# A nanobody against a Capnocytophaga F5/8 type C domain protein

Our target is an F5/8 type C domain-containing protein from Capnocytophaga, possibly just one domain of it.

Target sequence: MAKHPHWVDFDMGEMRNIKGFTYQPRTSGWNGMVKDYSIWVSNDAKNWIEIKKGTFPRSTNIQRVMFDKVQKARYIRFTALSEQFGQDFASGAEFSVLEE

Starting nanobody: QVQLVESGGGLVQPRGSLRLSCAASGFTVGYFRMSWYRQAPGKEREMVSTIYAFSGRTNYSDSVKGRFTISRDNAKNTVYLHMNSLKPEDTAVYYCNARSLGRDPWGQGTQVTVSS

Co-folded model of the target and the binder:
Amino acid sequence: MAKHPHWVDFDMGEMRNIKGFTYQPRTSGWNGMVKDYSIWVSNDAKNWIEIKKGTFPRSTNIQRVMFDKVQKARYIRFTALSEQFGQDFASGAEFSVLEE
Amino acid sequence: QVQLVESGGGLVQPRGSLRLSCAASGFTVGYFRMSWYRQAPGKEREMVSTIYAFSGRTNYSDSVKGRFTISRDNAKNTVYLHMNSLKPEDTAVYYCNARSLGRDPWGQGTQVTVSS
């Protein structure tokens, strides 16, 4: 069974006002570097709304994704729609949210 | 490969203290909801404490609130449960669990026994 797209869910424990998301690709190798991505939010982990979609450059620099507007949500889903290299994009990568 | 390994359990006197550790490999603890659960003989597994993604907000069951503290060390990729003022009813196997990645891994558990 193909396991794509890949995603990671982040449970912040309560509703938060978030304005962006950062993705630091793995800096010690090229495996799992995300290319096409989408970001979804949810209040209950059942009903998800896509709030951003895009393409990252081939770069190990931190990628900063600003949302069109502040999102109030408990859950964030970061989806790798394609990868530049390898398979497990979450291994060795770093993530953060940008709160208002 | 995702793995959780608990340690730090043992035999302790009432009102004593213990620190449990949950060492994670294959993922970063700071990004995921991490929980301690416990299961006493003949009982269902119950939530003890949870630490949430990013900011590290915490939550506790009423039975341990004020006595137990969950924390994490992102540099060591480890979550802790600091248990103080231990009581015989805290006797159980303690498990850590991560939520997310679609796999929800569990550790093997570590025994805590509070003697009378």
């Amino acid at each position: 069974m193909a396991k794509h797209p890949h995603w990671v869910d982040f449970d912040m424990g309560e509703m938060r006002n978030i304005k962006g998301f950062t993705y630091q690709p793995r800096t010690s190798g090229w495996n799992g570097m995300v290319k096409d991505y989408s970001i979804w939010v949810s209040n209950d982990a059942k009903n998800w709304i896509e709030i951003k979609k895009g393409t990252f450059p081939r770069s190990t620099n931190i990628q900063r994704v600003m949302f069109d507007k502040v999102q109030k949500a408990r859950y964030i889903r970061f989806t790798a729609l394609s990868e530049q290299f390898g398979q497990d994009f979450a291994s060795g990568a770093e993530f953060s949210v940008l709160e208002e | 490969q995702v793995q959780l390994v608990e340690s730090g359990g043992g035999l302790v006197q009432p009102r004593g203290s213990l620190r449990l550790s949950c060492a994670a490999s294959g993922f970063t603890v700071g990004y995921f909801r991490m929980s301690w659960y416990r299961q006493a003989p003949g009982k269902e597994r119950e939530m003890v404490s949870t630490i949430y993604a990013f900011s590290g907000r915490t939550n506790y069951s009423d039975s341990v609130k004020g006595r137990f503290t969950i924390s994490r060390d992102n540099a060591k990729n480890t979550v802790y449960l600091h248990m103080n003022s231990l009581k015989p009813e805290d006797t159980a196997v303690y498990y850590c669990n991560a939520r997310s990645l679609g796999r929800d891994p569990w550790g093997q558990g570590t025994q805590v026994t509070v003697s009378s």

The site spans target strands around Phe10 and Phe95 and the loop from Met12 to Glu14, mixing nonpolar and charged side chains. Numbering is sequential along each chain, with no antibody scheme, and every substitution is in the nanobody. All structures and outcomes are computed, and none has been confirmed by experiment. We compare each design with the best so far, the working design.

## 1. S55F

We begin in CDR2, where the nanobody's Ser55 hydrogen bonds to target Arg16.

With phenylalanine there, predicted affinity is far higher, and this becomes the working design. The ring lies against target Met12, Arg16, Val97 and Glu99. It probably buries nonpolar surface that serine cannot reach, outweighing the lost hydrogen bond and some contacts given up by binder Arg33, Phe54 and Arg57.

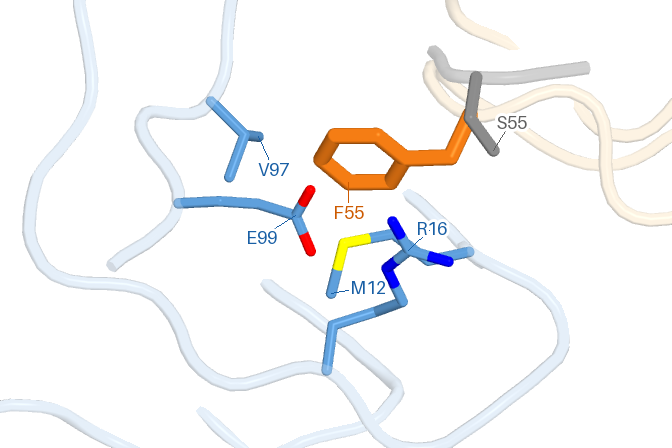
S55F beside target Met12, Arg16, Val97 and Glu99, with old side chains gray, new ones orange and target residues blue. Only one of the repeated predictions is pictured each time, with dashes for its possible hydrogen bonds; a bond that most other predictions lack is treated as absent in the text.

## 2. R57K + S100N + G102R

Binder Arg57 rests on target Gly13 and Glu14, forming a salt bridge with the latter. In CDR3, Ser100 only grazes target Asp9, and Gly102 has no consistent partner.

The combination is superior by the score, so we carry all three forward. Lys57 preserves the packing and salt bridge, Asn100 settles against Asp9, and Arg102 stays unengaged. The fuller contact with Asp9 may help, but we cannot separate the contributions.

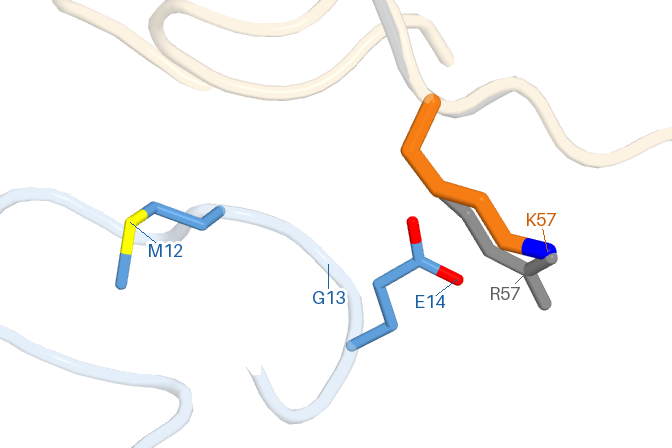
R57K with target Met12, Gly13 and Glu14.

## 3. Y31W + F32L + R33S

Now to CDR1. Tyr31 contacts target Phe10, Glu94 and Phe95 and hydrogen bonds to the Phe95 backbone. Phe32 touches target Val8, while Arg33 pairs with target Asp11 near the like-charged Arg74.

The set is predicted to be neutral, and the working design stays. Trp31 meets target Val8, Phe10, Ala90 and Phe95 and bonds to the Ala93 backbone. Leu32 disengages, and Ser33 bonds to the Asp11 backbone. Binder Gly26 and Thr28 gain hydrogen bonds to target Gly92 and Glu94, respectively. Gains and losses may simply cancel.

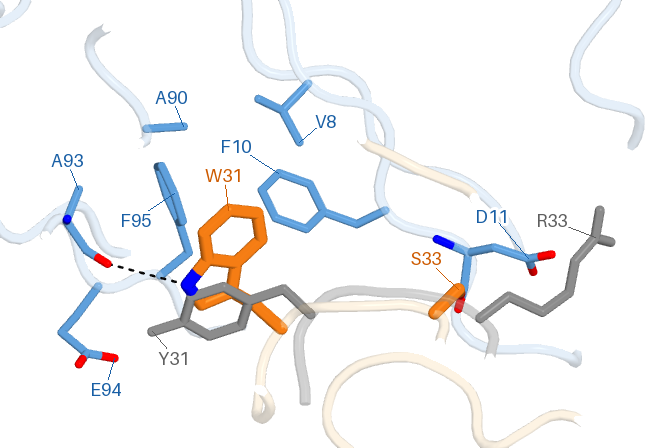
Y31W and R33S with target Val8, Phe10, Asp11, Glu94 and Phe95.

## 4. Y31N + F32P + N100H

Here the aromatic pair covering target Val8, Phe10, Glu94 and Phe95 changes along with Asn100, the partner of target Asp9.

Predicted affinity is lower, so we keep the working design. Asn31 retains Phe10, Phe95 and the backbone hydrogen bond but loses Glu94, while Pro32 and His100 hold no lasting contact. Thinner coverage of these strands is a plausible cause, despite small packing gains by binder Arg33 and Phe54.

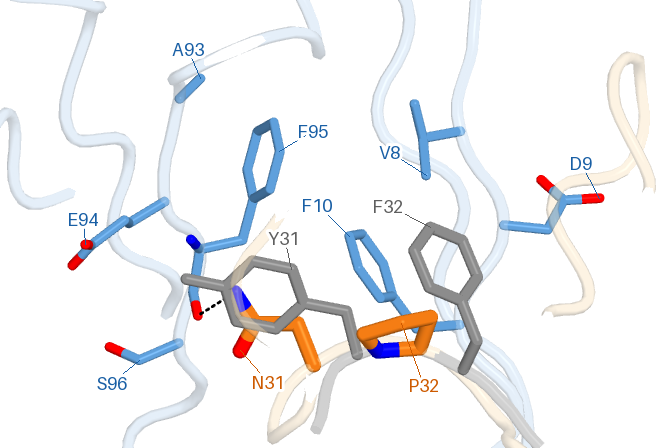
Y31N and F32P with target Val8, Phe10, Glu94 and Phe95.

## 5. A53G

The nanobody's Ala53 makes a backbone-to-backbone hydrogen bond with target Asp11.

Removing its methyl group is predicted to destabilize the complex greatly, and alanine stays. The pose shifts, Gly53 loses its hold, and binder Lys57 loses its salt bridge. Glycine can make the same backbone bond in principle, so the likely trouble is added flexibility in CDR2.

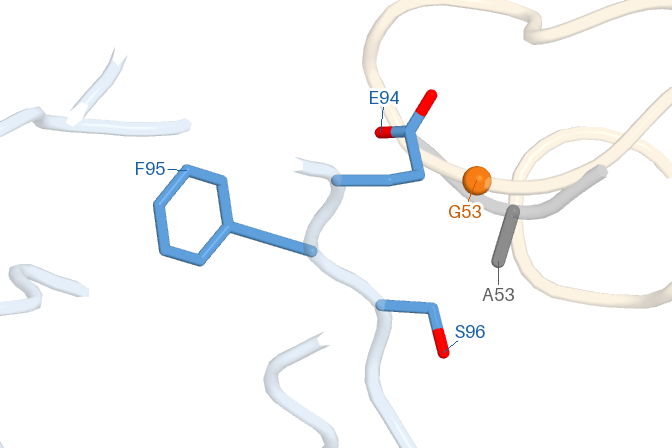
A53G with the two binders superimposed, near target Glu94, Phe95 and Ser96.

## 6. F32L + F54M + R102K

Binder Phe32 touches target Val8, Phe54 sits against target Phe10, Phe95, Ser96 and Val97, and Arg102 has no regular partner.

This design is inferior by the score and is set aside. Leu32 lets go of Val8, and Lys102 remains free. Met54 keeps the ring's partners and adds Met12, while binder Ala53 reaches Phe10. The contacts offer no clear explanation, though a flexible methionine may fit less snugly than a ring.

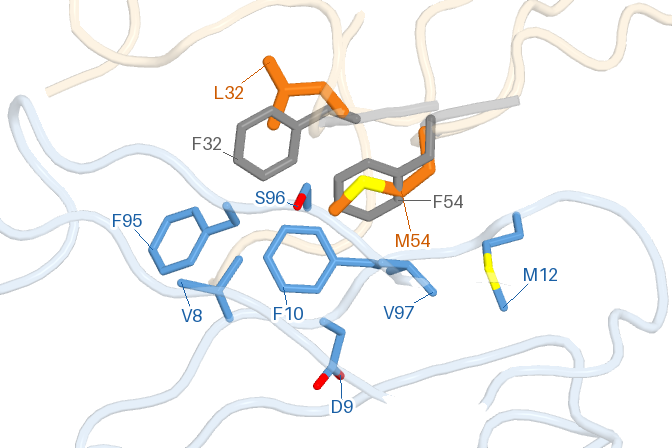
F54M and F32L with target Val8, Phe10, Met12, Phe95 and Val97.

## 7. F55W + K57Y + N100Y

These substitutions replace Phe55 on the target patch around Met12 and Val97, Lys57 at target Glu14, and Asn100 at target Asp9.

Together they are predicted to be strongly deleterious, and none is kept. No reliable pose emerges, so we have no new contacts to read. Tyrosine cannot supply the salt bridge, and the added bulk may crowd the site, but no single substitution can be blamed.

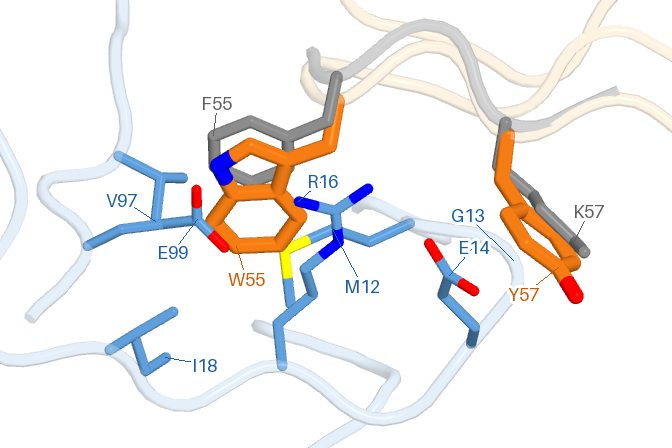
F55W and K57Y overlaid on the working design, with target Met12, Glu14, Arg16 and Val97.

## 8. G26F

Gly26, in the nanobody's CDR1, makes no sustained contact with the target.

Predicted affinity is essentially unchanged, and we keep glycine. Phe26 finds no partner either, presumably because it lies outside the interface.

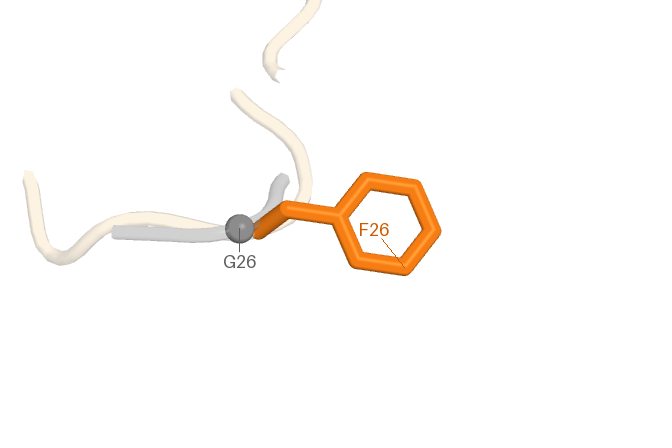
G26F, with no target residue close enough to draw.

## 9. Y52L

Back in CDR2, Tyr52 lies along target Asp11, Met12 and Gly13.

Leucine is far inferior by the score, so tyrosine remains. The nanobody cannot be placed with confidence. A flat ring probably suits this stretch of target in a way that a shorter, branched side chain does not.

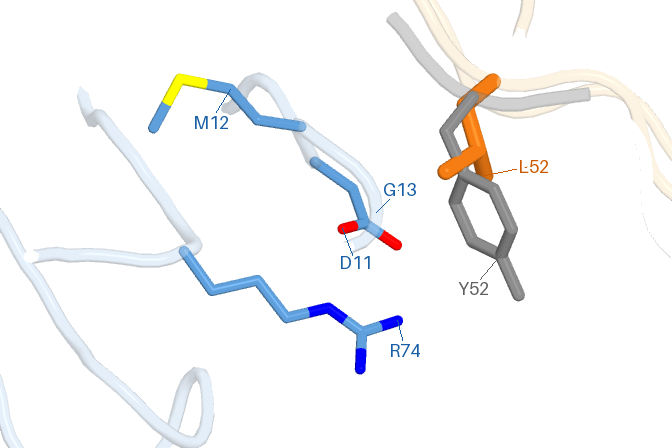
Y52L with target Asp11, Met12, Gly13 and Arg74.

## 10. Y52W

What about a larger ring in place of Tyr52, against the same target residues?

Predicted affinity is lower, though the drop is smaller than with leucine, and we again keep tyrosine. Trp52 still covers Asp11, Met12 and Gly13, but binder Arg33 and Lys57 lose their salt bridges to target Asp11 and Glu14. The wider ring may displace these neighbors.

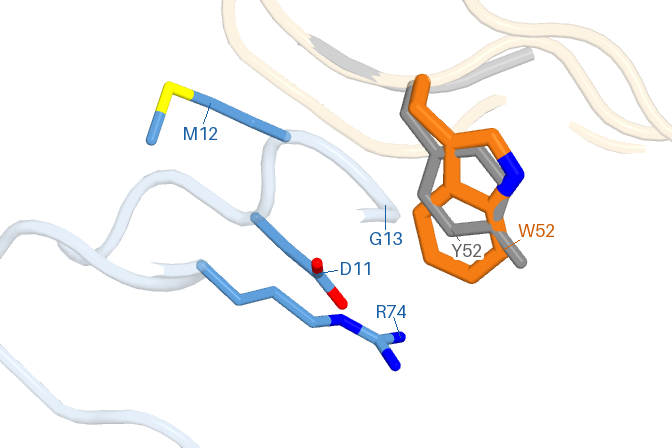
Y52W beside target Asp11, Met12, Gly13 and Arg74.

## 11. K57S

Binder Lys57 packs along target Gly13 and Glu14 and pairs with the glutamate's charge.

Serine is predicted to destabilize the complex and is not adopted. It hydrogen bonds to Glu14, but both the packing and the salt bridge disappear. This position seems to reward reach and positive charge.

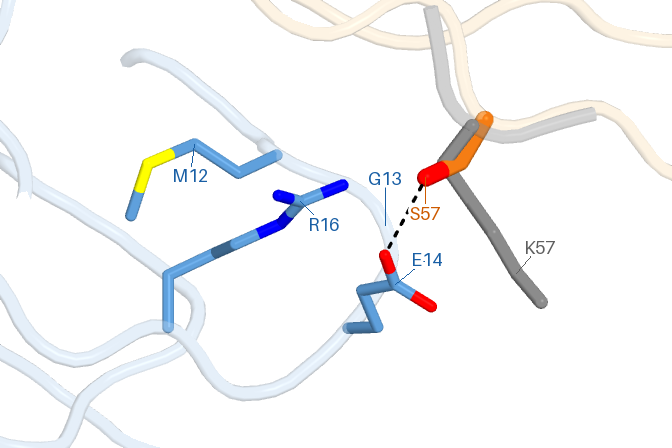
K57S with target Met12, Gly13, Glu14 and Arg16.

## 12. F32S + Y52M + F55L

Three binder rings change together: Phe32 at target Val8, Tyr52 along target Asp11 to Gly13, and Phe55 on the Met12 and Val97 patch.

Predicted affinity is much lower, and the working design stands. The nanobody adopts a different pose, with Ser32 brushing target Ser96, Met52 against target Glu94, and Leu55 disengaged. The rings probably help fix the original orientation, though their shares are unresolved here.

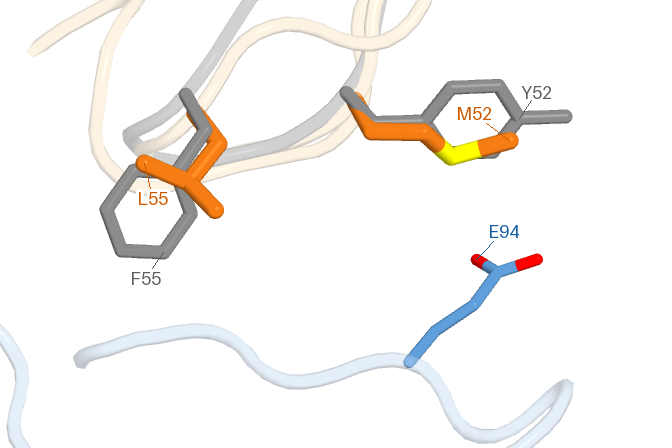
Y52M and F55L with the two binders superimposed, near target Glu94.

## 13. F55S

This substitution restores the starting serine where Phe55 covers target Met12, Arg16, Val97 and Glu99.

The reversal is predicted to be strongly deleterious, so Phe55 stays. Ser55 regains its hydrogen bond to Arg16 and binder Phe54 touches Met12 again, but the ring's packing and the Lys57 salt bridge are gone. As in the first design, covering this patch appears to be worth much more than that hydrogen bond.

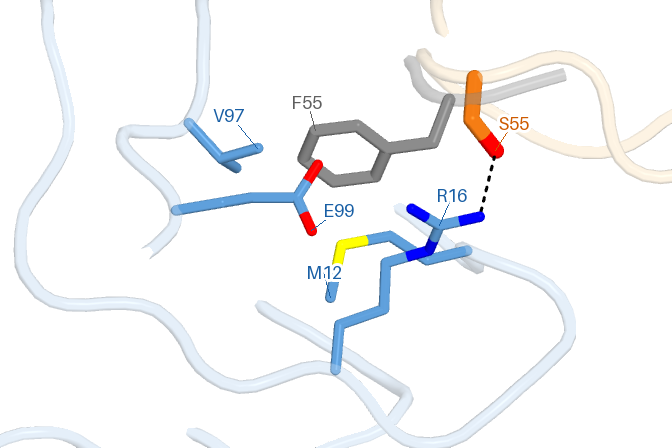
F55S with target Met12, Arg16, Val97 and Glu99.

## 14. Y31A + F54L + K57R

Binder Tyr31 and Phe54 both contact target Phe10 and Phe95, while Lys57 pairs with target Glu14.

By the score this design is far inferior, and we discard it. It yields no dependable pose. Arginine at 57 made the salt bridge in earlier designs, so suspicion falls on the loss of the rings, either one or both.

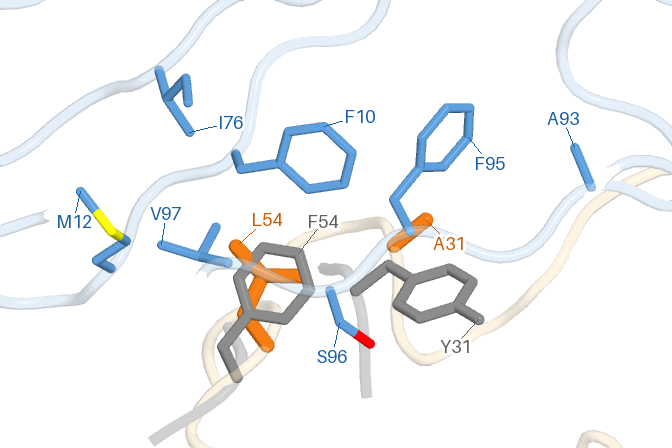
F54L and Y31A with target Phe10, Met12, Phe95 and Val97.

## 15. Y52N

A small polar side chain now replaces Tyr52 along target Asp11, Met12 and Gly13.

Predicted affinity falls sharply, and tyrosine is retained. As with leucine, the pose is uncertain. Since both rings hold this stretch and neither smaller residue does, aromatic shape probably matters more than polarity.

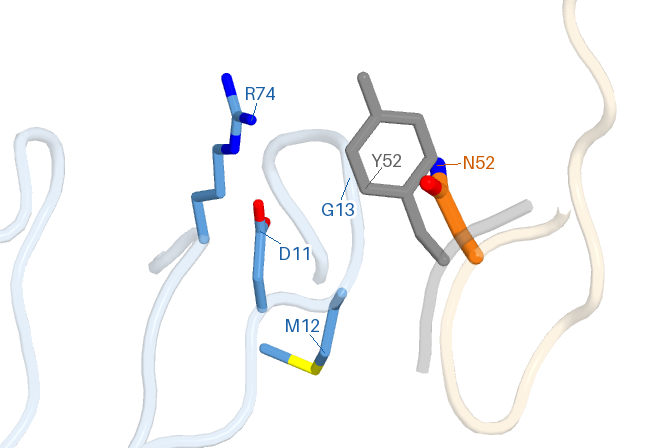
Y52N with target Asp11, Met12, Gly13 and Arg74.

## 16. F55W + N100L + R102F

Binder Phe55 covers target Met12, Arg16, Val97 and Glu99, Asn100 rests on target Asp9, and Arg102 is unpartnered.

The combination is predicted to be deleterious and is not kept. Trp55 retains all those partners, so tryptophan can fit, although binder Phe54 trades target Phe95 for Met12. Leu100 leaves Asp9, Phe102 skims target Lys3, and binder Leu101 reaches target Pro5 and Trp7. These additions may not repay the losses at Asp9 and Phe95.

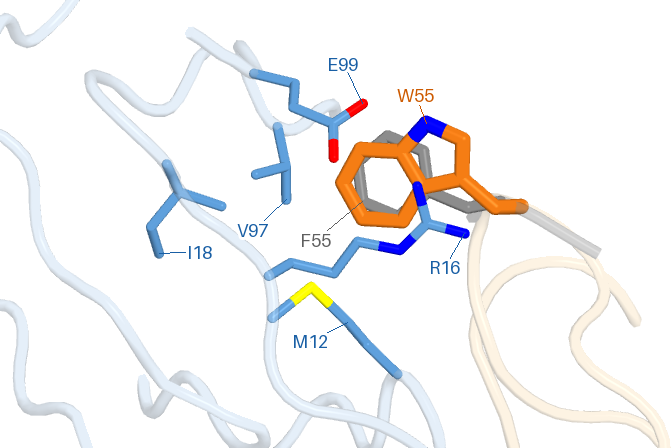
F55W with target Met12, Arg16, Ile18, Val97 and Glu99.

## What this target wants

The best overall is design 2, carrying S55F + R57K + S100N + G102R. Its predicted affinity is far higher than the starting nanobody's, with moderate confidence in the modelled interface.

Final sequence: QVQLVESGGGLVQPRGSLRLSCAASGFTVGYFRMSWYRQAPGKEREMVSTIYAFFGKTNYSDSVKGRFTISRDNAKNTVYLHMNSLKPEDTAVYYCNARNLRRDPWGQGTQVTVSS

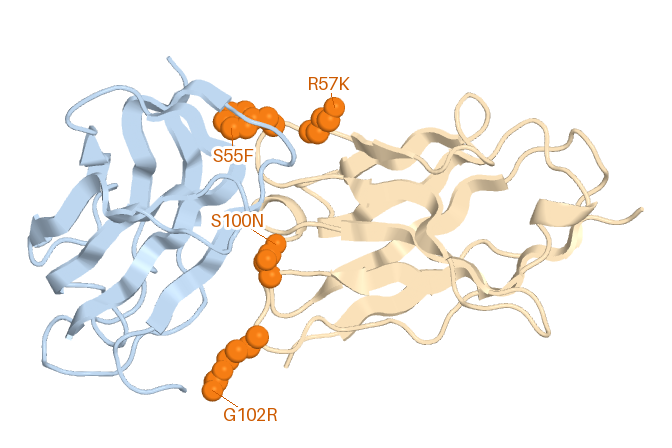
The final complex, with the target pale blue, the nanobody pale orange and side chains that differ from the start as orange spheres.

The predictions favor an interface centered on the binder's CDR2. The clearest preferences are phenylalanine at 55 over target Met12 and Val97, tyrosine at 52 along target Asp11 to Gly13, and alanine at 53, whose backbone bonds to Asp11. Position 57 favors a long, positive side chain facing target Glu14.

Evidence from combined substitutions is less direct. It favors rings at binder positions 31 and 54 against target Phe10 and Phe95, and asparagine at 100 against target Asp9. CDR1 tolerates some rearrangement, and a ring at 26 adds nothing.

The predictions argue against shrinking or enlarging the ring at 52, putting glycine at 53, placing serine at 55 or 57, and removing several interface rings at once.